Target: flavodoxin-like fold domain-containing protein from the Terrabacteria group (possibly a single domain of it): MTTTVLVFHPDISTSRVNAALAKAAEATTGVEVRDLYKLYPDFTIDIGTEQKTLEAADRIVFQFPMYWYSTPPLLKKWQDDVLTYGWAYGSTGKALNGKELGIAVSPGSPGEKYQRDGSYHYTVTELLRPLQAVSNLIGTRYVTPFITAGSMSLGTDDLTAQAAAYQTWLTSELGTVGELE

Starting antibody Fv, with the heavy chain (HC) and light chain (LC) each numbered sequentially: VH: QVQLVQSGGEVKKPGASVKVSCKASGYTFTYHNISWVRQAPGQGLEWMGWIDPNSGGTNYEQKFQGRVTMTTDTSTGTAYMELRSLTSDDTAVYYCAREEVDSDAGYKIRALGVWGQGTTVTVSS VL: DIQLTQSPDSLAVSLGERATINCKSSQSLDDDEYGISLLAWYQQKPGQPPKLLIYWGKIRASGVPDRFSGSGSGTDFTLTISSLQAEDVAVYYCQQYKNDILTFGGGTKVDIK

Nothing here was measured; all structures and effects on binding are a model's predictions.

## Candidate 1: HC D104E

With HC D104E, the binder likely ranks far below the starting template. In CDR-H3, D104 had hydrogen-bonded to target H9, S15 and N18 and to the backbone of R16, V17 and N18, while packing against S15 and V17. With glutamate, no reliable complex could be modelled. The charge was unchanged, so the likely problem was length: an extra methylene would push the carboxylate out of register with those closely spaced partners.

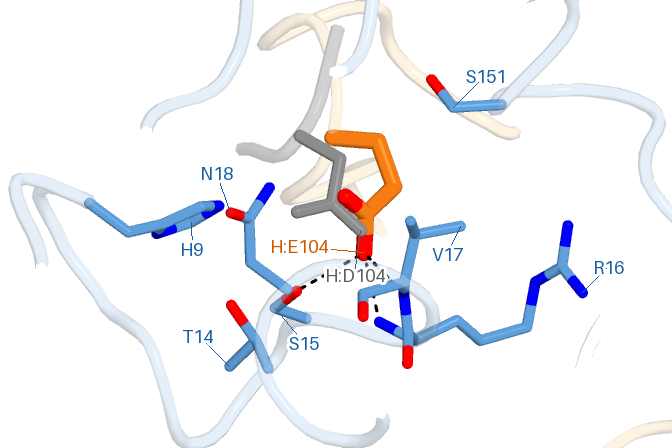
HC D104E near target H9 and T14 through N18, with the old side chain in gray, the new one in orange and target residues in blue. Throughout, dashed lines are the polar contacts of just the one model drawn; only those that persist from model to model count as bonds in the text.

## Candidate 2: HC N33D + HC S103T

HC N33D + HC S103T behaved in the model as an improved binder and became the template. In CDR-H3, S103 had hydrogen-bonded to target H9, T14 and the D11 backbone, and through its own backbone to Y67. T103 dropped the D11 bond, reached H9 and Y67 through its backbone, and both bonded to and packed against T14.

Threonine keeps the hydroxyl and adds a methyl, which may have seated the loop better. HC position 33 in CDR-H1 made no lasting contact either way, but the two mutations arrived together and neither can claim the gain.

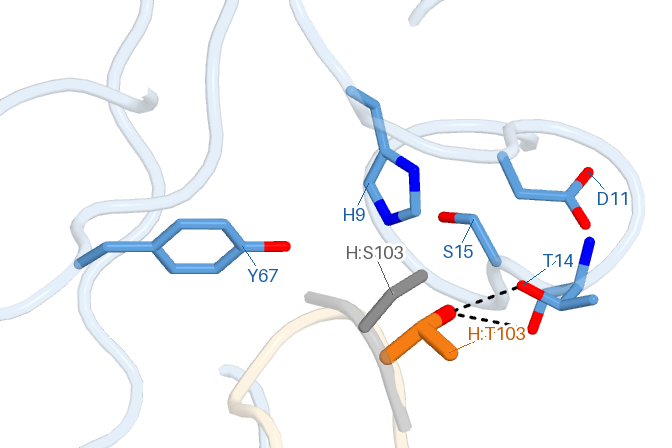
HC S103T with target H9, D11, T14, S15 and Y67.

## Candidate 3: HC D104K + LC E33D + LC I59Y

For HC D104K + LC E33D + LC I59Y, the model predicted severely impaired binding, and the template stayed. LC E33 in CDR-L1 had hydrogen-bonded to target Y120, and LC I59 in CDR-L2 had rested against target R16. The variant had no dependable pose. I suspect the lysine most, since a long cation cannot accept the hydrogen bonds that aspartate did, though the LC mutations may have contributed.

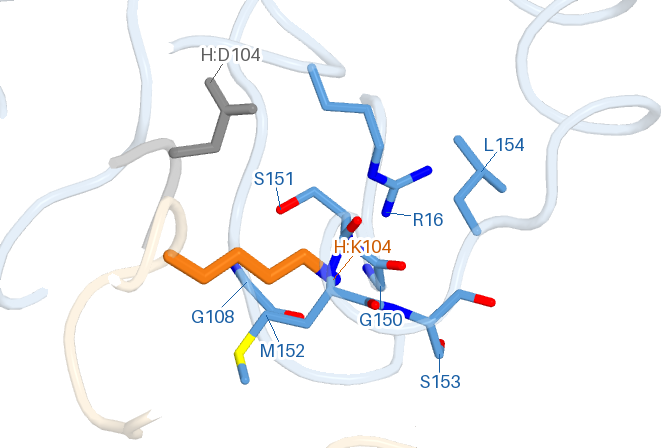
HC D104K, laid onto the earlier design's pose, with target R16, G108 and G150 through L154.

## Candidate 4: HC A105Y

HC A105Y, when placed in the template, left predicted binding about where it was and was not kept. This CDR-H3 alanine had touched only target M152. Tyrosine also packed against P65, Y67, P107 and G108, and hydrogen-bonded to S151 and the S106 backbone. The backbones of HC D104 and LC E33 gained bonds to target Y67 and S109, respectively.

However, HC T103 lost its backbone bonds to target H9 and Y67, and HC D104 stopped packing on V17. The ring apparently fitted at its neighbors' expense.

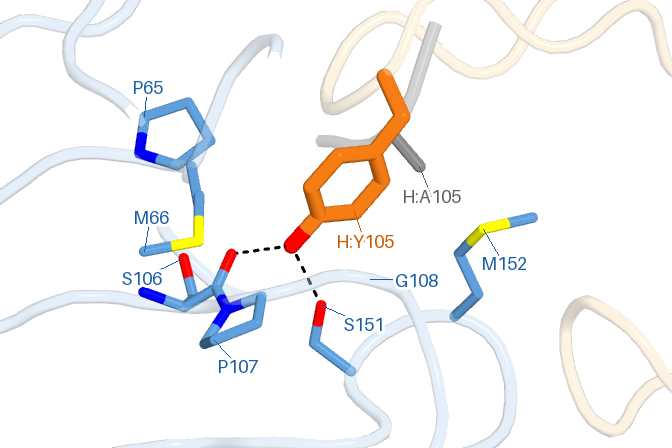
HC A105Y with target P65, M66, S106 through G108, S151 and M152.

## Candidate 5: HC Y107V + LC Y55E

The affinity of HC Y107V + LC Y55E was estimated to be lower than the template's, so both were dropped. Valine kept the CDR-H3 contact with target M152, though it offers a methionine less surface than an aromatic ring does. Framework residue LC Y55 had only grazed target R16, and glutamate formed no steady contact despite its complementary charge.

LC E33 and Y34 picked up contacts with target S109, but hydrogen bonds from HC T103 to the target T14 backbone and from LC R60 to target T156 disappeared. Either mutation could have been responsible.

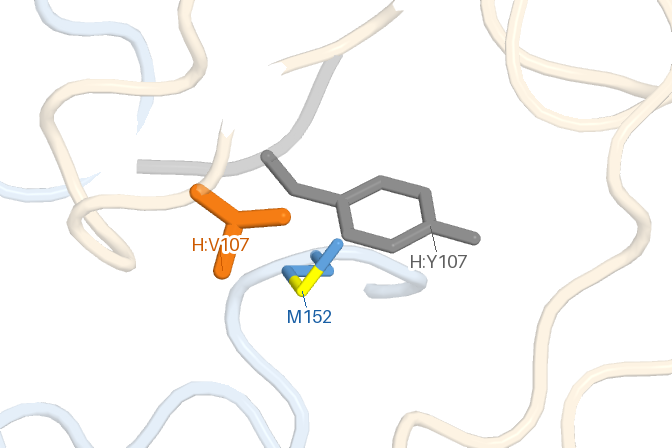
HC Y107V with target M152.

## Candidate 6: HC T103W + HC D104Y

HC T103W + HC D104Y was expected to bind far less tightly than the template and was discarded. Two small residues that hydrogen-bonded around target H9 and T14 through N18 became bulky aromatics, and the model could no longer place the antibody with confidence. The rings probably neither fitted this polar site nor replaced its bonds.

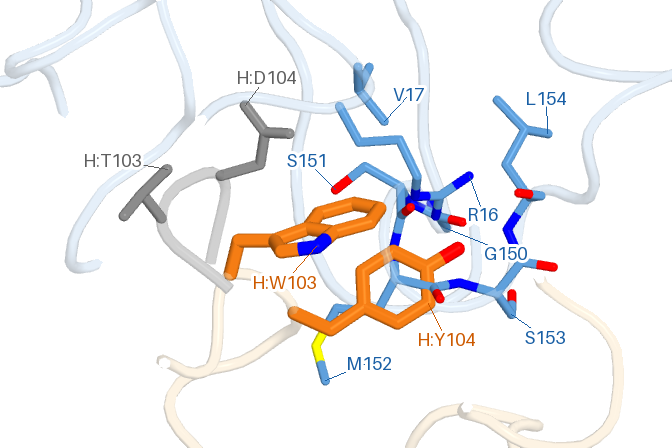
HC T103W + HC D104Y, laid onto the earlier design's pose, with target R16, V17 and G150 through L154.

## Candidate 7: HC G106K

With HC G106K, the binder likely ranks far above the template, and this variant took its place. The CDR-H3 glycine had made no steady contact, whereas lysine packed against target Y67. As a lone mutation, it earns the credit.

Lysine's long aliphatic stem suits an aromatic face, and replacing glycine may also have restrained the loop. No salt bridge appeared, so the charge itself may or may not have mattered.

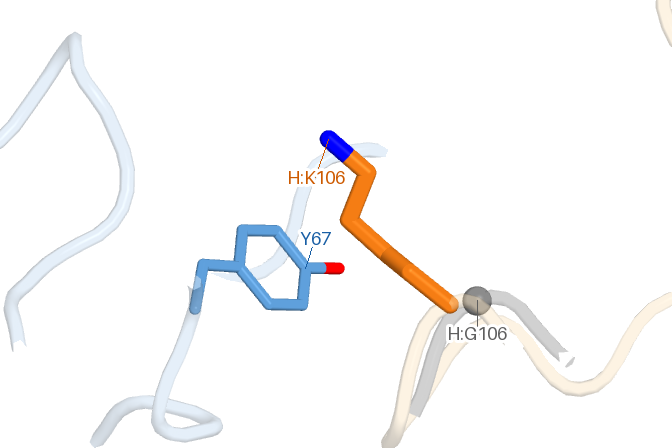
HC G106K with target Y67.

## Candidate 8: LC K98E

LC K98E behaved in the model as a weaker binder and was set aside. This CDR-L3 position had no steady target contact with either charge. Elsewhere, HC T103 gained a backbone-to-backbone bond with target T14, and LC E33 gained packing on target Y120. Those contacts do not explain the decline.

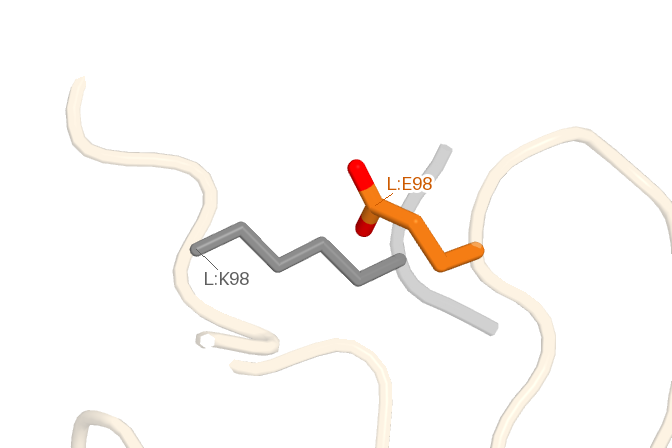
LC K98E, with no target residue close enough to draw.

## Candidate 9: HC L112M + LC L38K + LC I101T

For HC L112M + LC L38K + LC I101T, the model predicted improved binding, and all three entered the template. They sit in CDR-H3, CDR-L1 and CDR-L3, respectively, and none made steady contact with the target before or after. An indirect effect on how the loops support one another is possible, but the contacts offer no explanation and no mutation was tested alone.

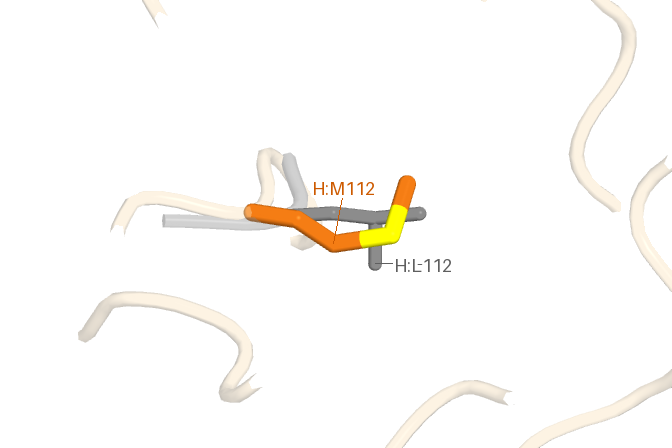
HC L112M, with no target residue near enough to show.

## Candidate 10: HC D102E + LC Y34D + LC I36M

HC D102E + LC Y34D + LC I36M shifted predicted binding sharply downward, leaving the template unchanged. All three positions bordered target M152: HC D102 in CDR-H3 brushed it, while LC Y34 and I36 in CDR-L1 packed against it, with I36 also reaching S153. No credible pose remained. Trading an aromatic ring for a carboxylate beside a hydrophobic methionine is a plausible cause, although it was not isolated.

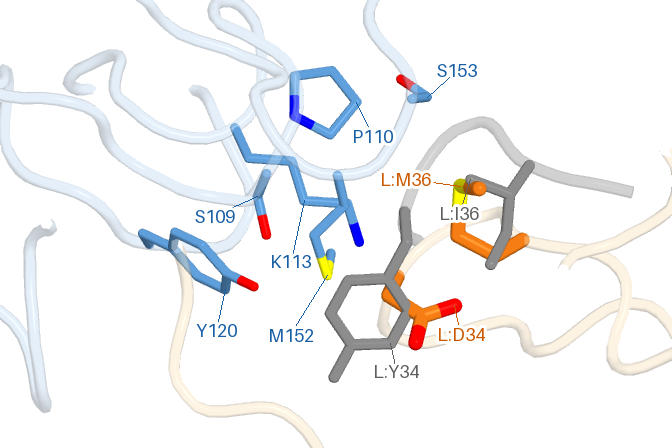
LC Y34D + LC I36M with target S109, P110, K113, Y120, M152 and S153.

## Candidate 11: HC T103D + LC Y34A

The affinity of HC T103D + LC Y34A was estimated to be far lower than the template's, and neither was kept. HC T103 had been hydrogen-bonding to target H9, T14 and Y67, and LC Y34 had covered M152. The variant did not dock convincingly. Aspartate removed a hydroxyl donor and put negative charge near target D11 and HC D104, while alanine removed the ring. Either could have undone the interface.

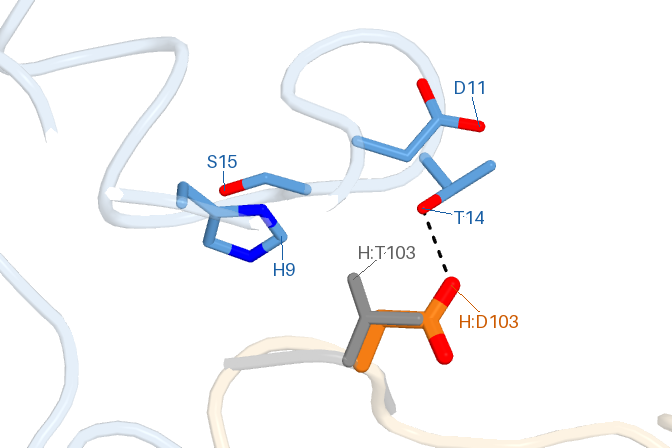
HC T103D with target H9, D11, T14 and S15.

## Candidate 12: LC I36T + LC Y55R

LC I36T + LC Y55R was expected to bind less tightly than the template and was passed over. The smaller, more polar threonine held on to target S153 but lost M152. The arginine put positive charge close to target R16, where tyrosine had made only a glancing contact. Lost packing and repulsion both fit the result, and a new contact between LC Y34 and target S109 evidently did not compensate.

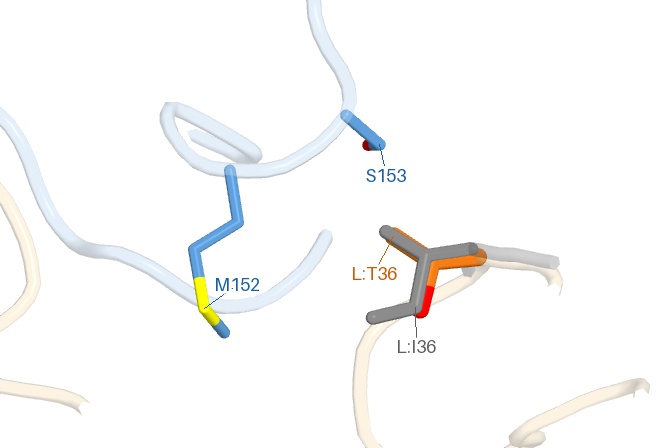
LC I36T with target M152 and S153.

## Candidate 13: LC K98E

With LC K98E, now in the template from candidate 9, the binder likely ranks alongside that template, which was retained. Again, neither lysine nor glutamate engaged the target. The earlier penalty may have depended on the surrounding residues or reflected variation between predictions; neither background showed a benefit.

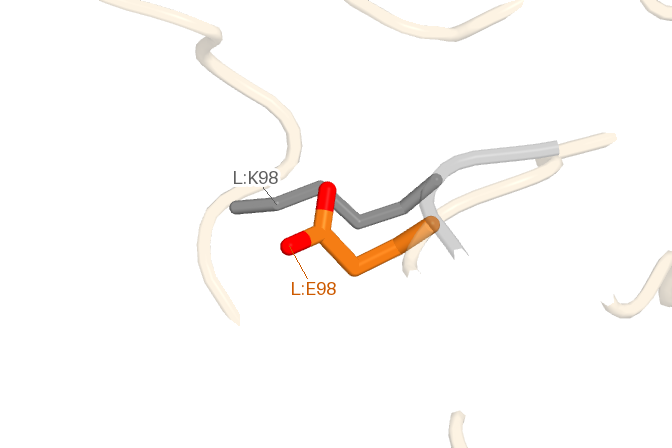
LC K98E, with no target residue within drawing range.

## Candidate 14: HC T103S + LC I59W

HC T103S + LC I59W behaved in the model as a much poorer binder and was not adopted. Serine lost the bonds to target H9, kept those to T14 and Y67, packed on D11 and T14, and bonded to the backbone of D11, T14 and S15. Tryptophan extended the LC I59 contact with target R16 to S153, L154 and G155, and hydrogen-bonded to the M152 backbone.

This richer set of contacts does not readily explain so large a drop. Serine had supported a docked pose in the starting design, so strain from the bulky tryptophan is possible, but unproven.

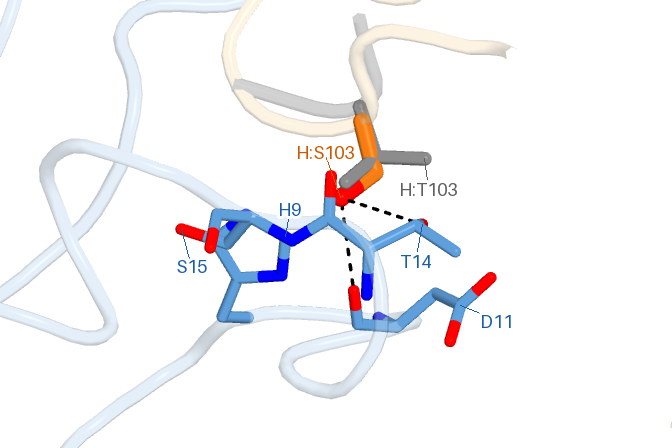
HC T103S with target H9, D11, T14 and S15.

## Candidate 15: LC E33L + LC I36F + LC W56M

For LC E33L + LC I36F + LC W56M, the model predicted greatly impaired binding, and the template stood. In this template, LC E33 formed a salt bridge with target K113 and a hydrogen bond to Y120. Leucine kept only a backbone bond to K113. F36 retained target M152 but lost S153, M56 in CDR-L2 still touched M152, and LC Y34 gained target S109. Losing the glutamate's polar pairing is the most obvious suspect, though reshaped packing around M152 could also have mattered.

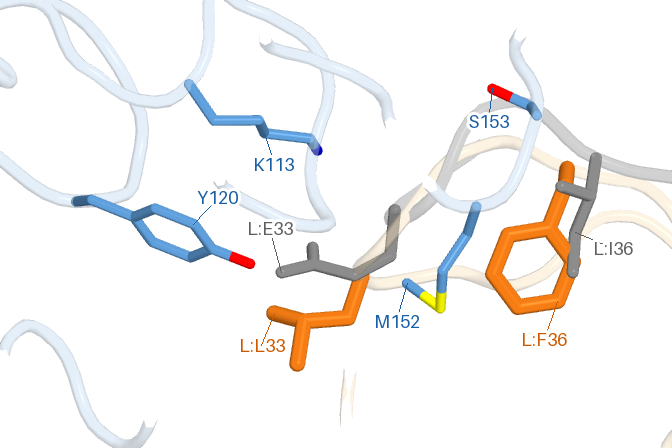
LC E33L + LC I36F with target K113, Y120, M152 and S153.

## The resulting design and what the target favors

The best design was candidate 9, carrying HC N33D + S103T + G106K + L112M and LC L38K + I101T. Its interface was modelled with confidence, and it was predicted to bind far better than the start.

Final sequence: VH: QVQLVQSGGEVKKPGASVKVSCKASGYTFTYHDISWVRQAPGQGLEWMGWIDPNSGGTNYEQKFQGRVTMTTDTSTGTAYMELRSLTSDDTAVYYCAREEVDTDAKYKIRAMGVWGQGTTVTVSS VL: DIQLTQSPDSLAVSLGERATINCKSSQSLDDDEYGISKLAWYQQKPGQPPKLLIYWGKIRASGVPDRFSGSGSGTDFTLTISSLQAEDVAVYYCQQYKNDTLTFGGGTKVDIK

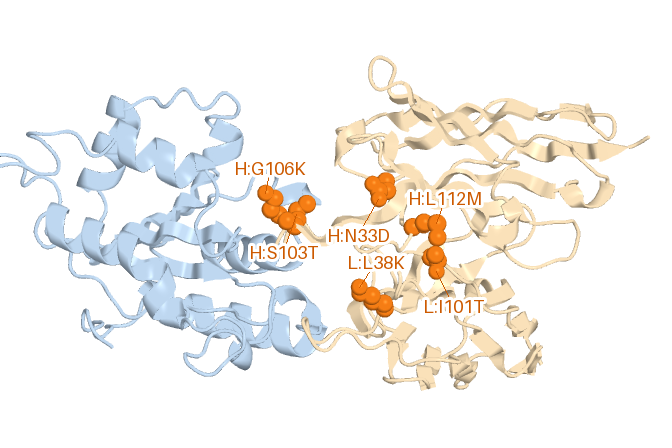
The final complex, with the target in pale blue, the binder in pale orange and side chains that differ from the start as orange spheres.

The predictions favor small polar residues against target H9 and T14 through N18: threonine at HC 103 and, above all, aspartate at HC 104, where even glutamate was not tolerated. They also favor lysine at HC 106 lying against target Y67, the clearest single gain. At HC 105, alanine was enough.

Around target M152, they favor keeping the hydrophobic group of HC Y107 and LC Y34, I36 and W56. At the edges, they favor LC E33 paired with target K113 and Y120, LC K58 bonded to the S153 backbone, and LC I59 against R16. K58 was never varied, and the others in this group were changed only in combinations, so their individual importance is less certain.

The predictions argue against length or bulk at HC 104 and, more tentatively, against bulk or charge at HC 103, smaller or polar residues around M152, and positive charge beside R16. Extra contacts were not in themselves a sign of better predicted binding, particularly when existing hydrogen bonds were lost along the way.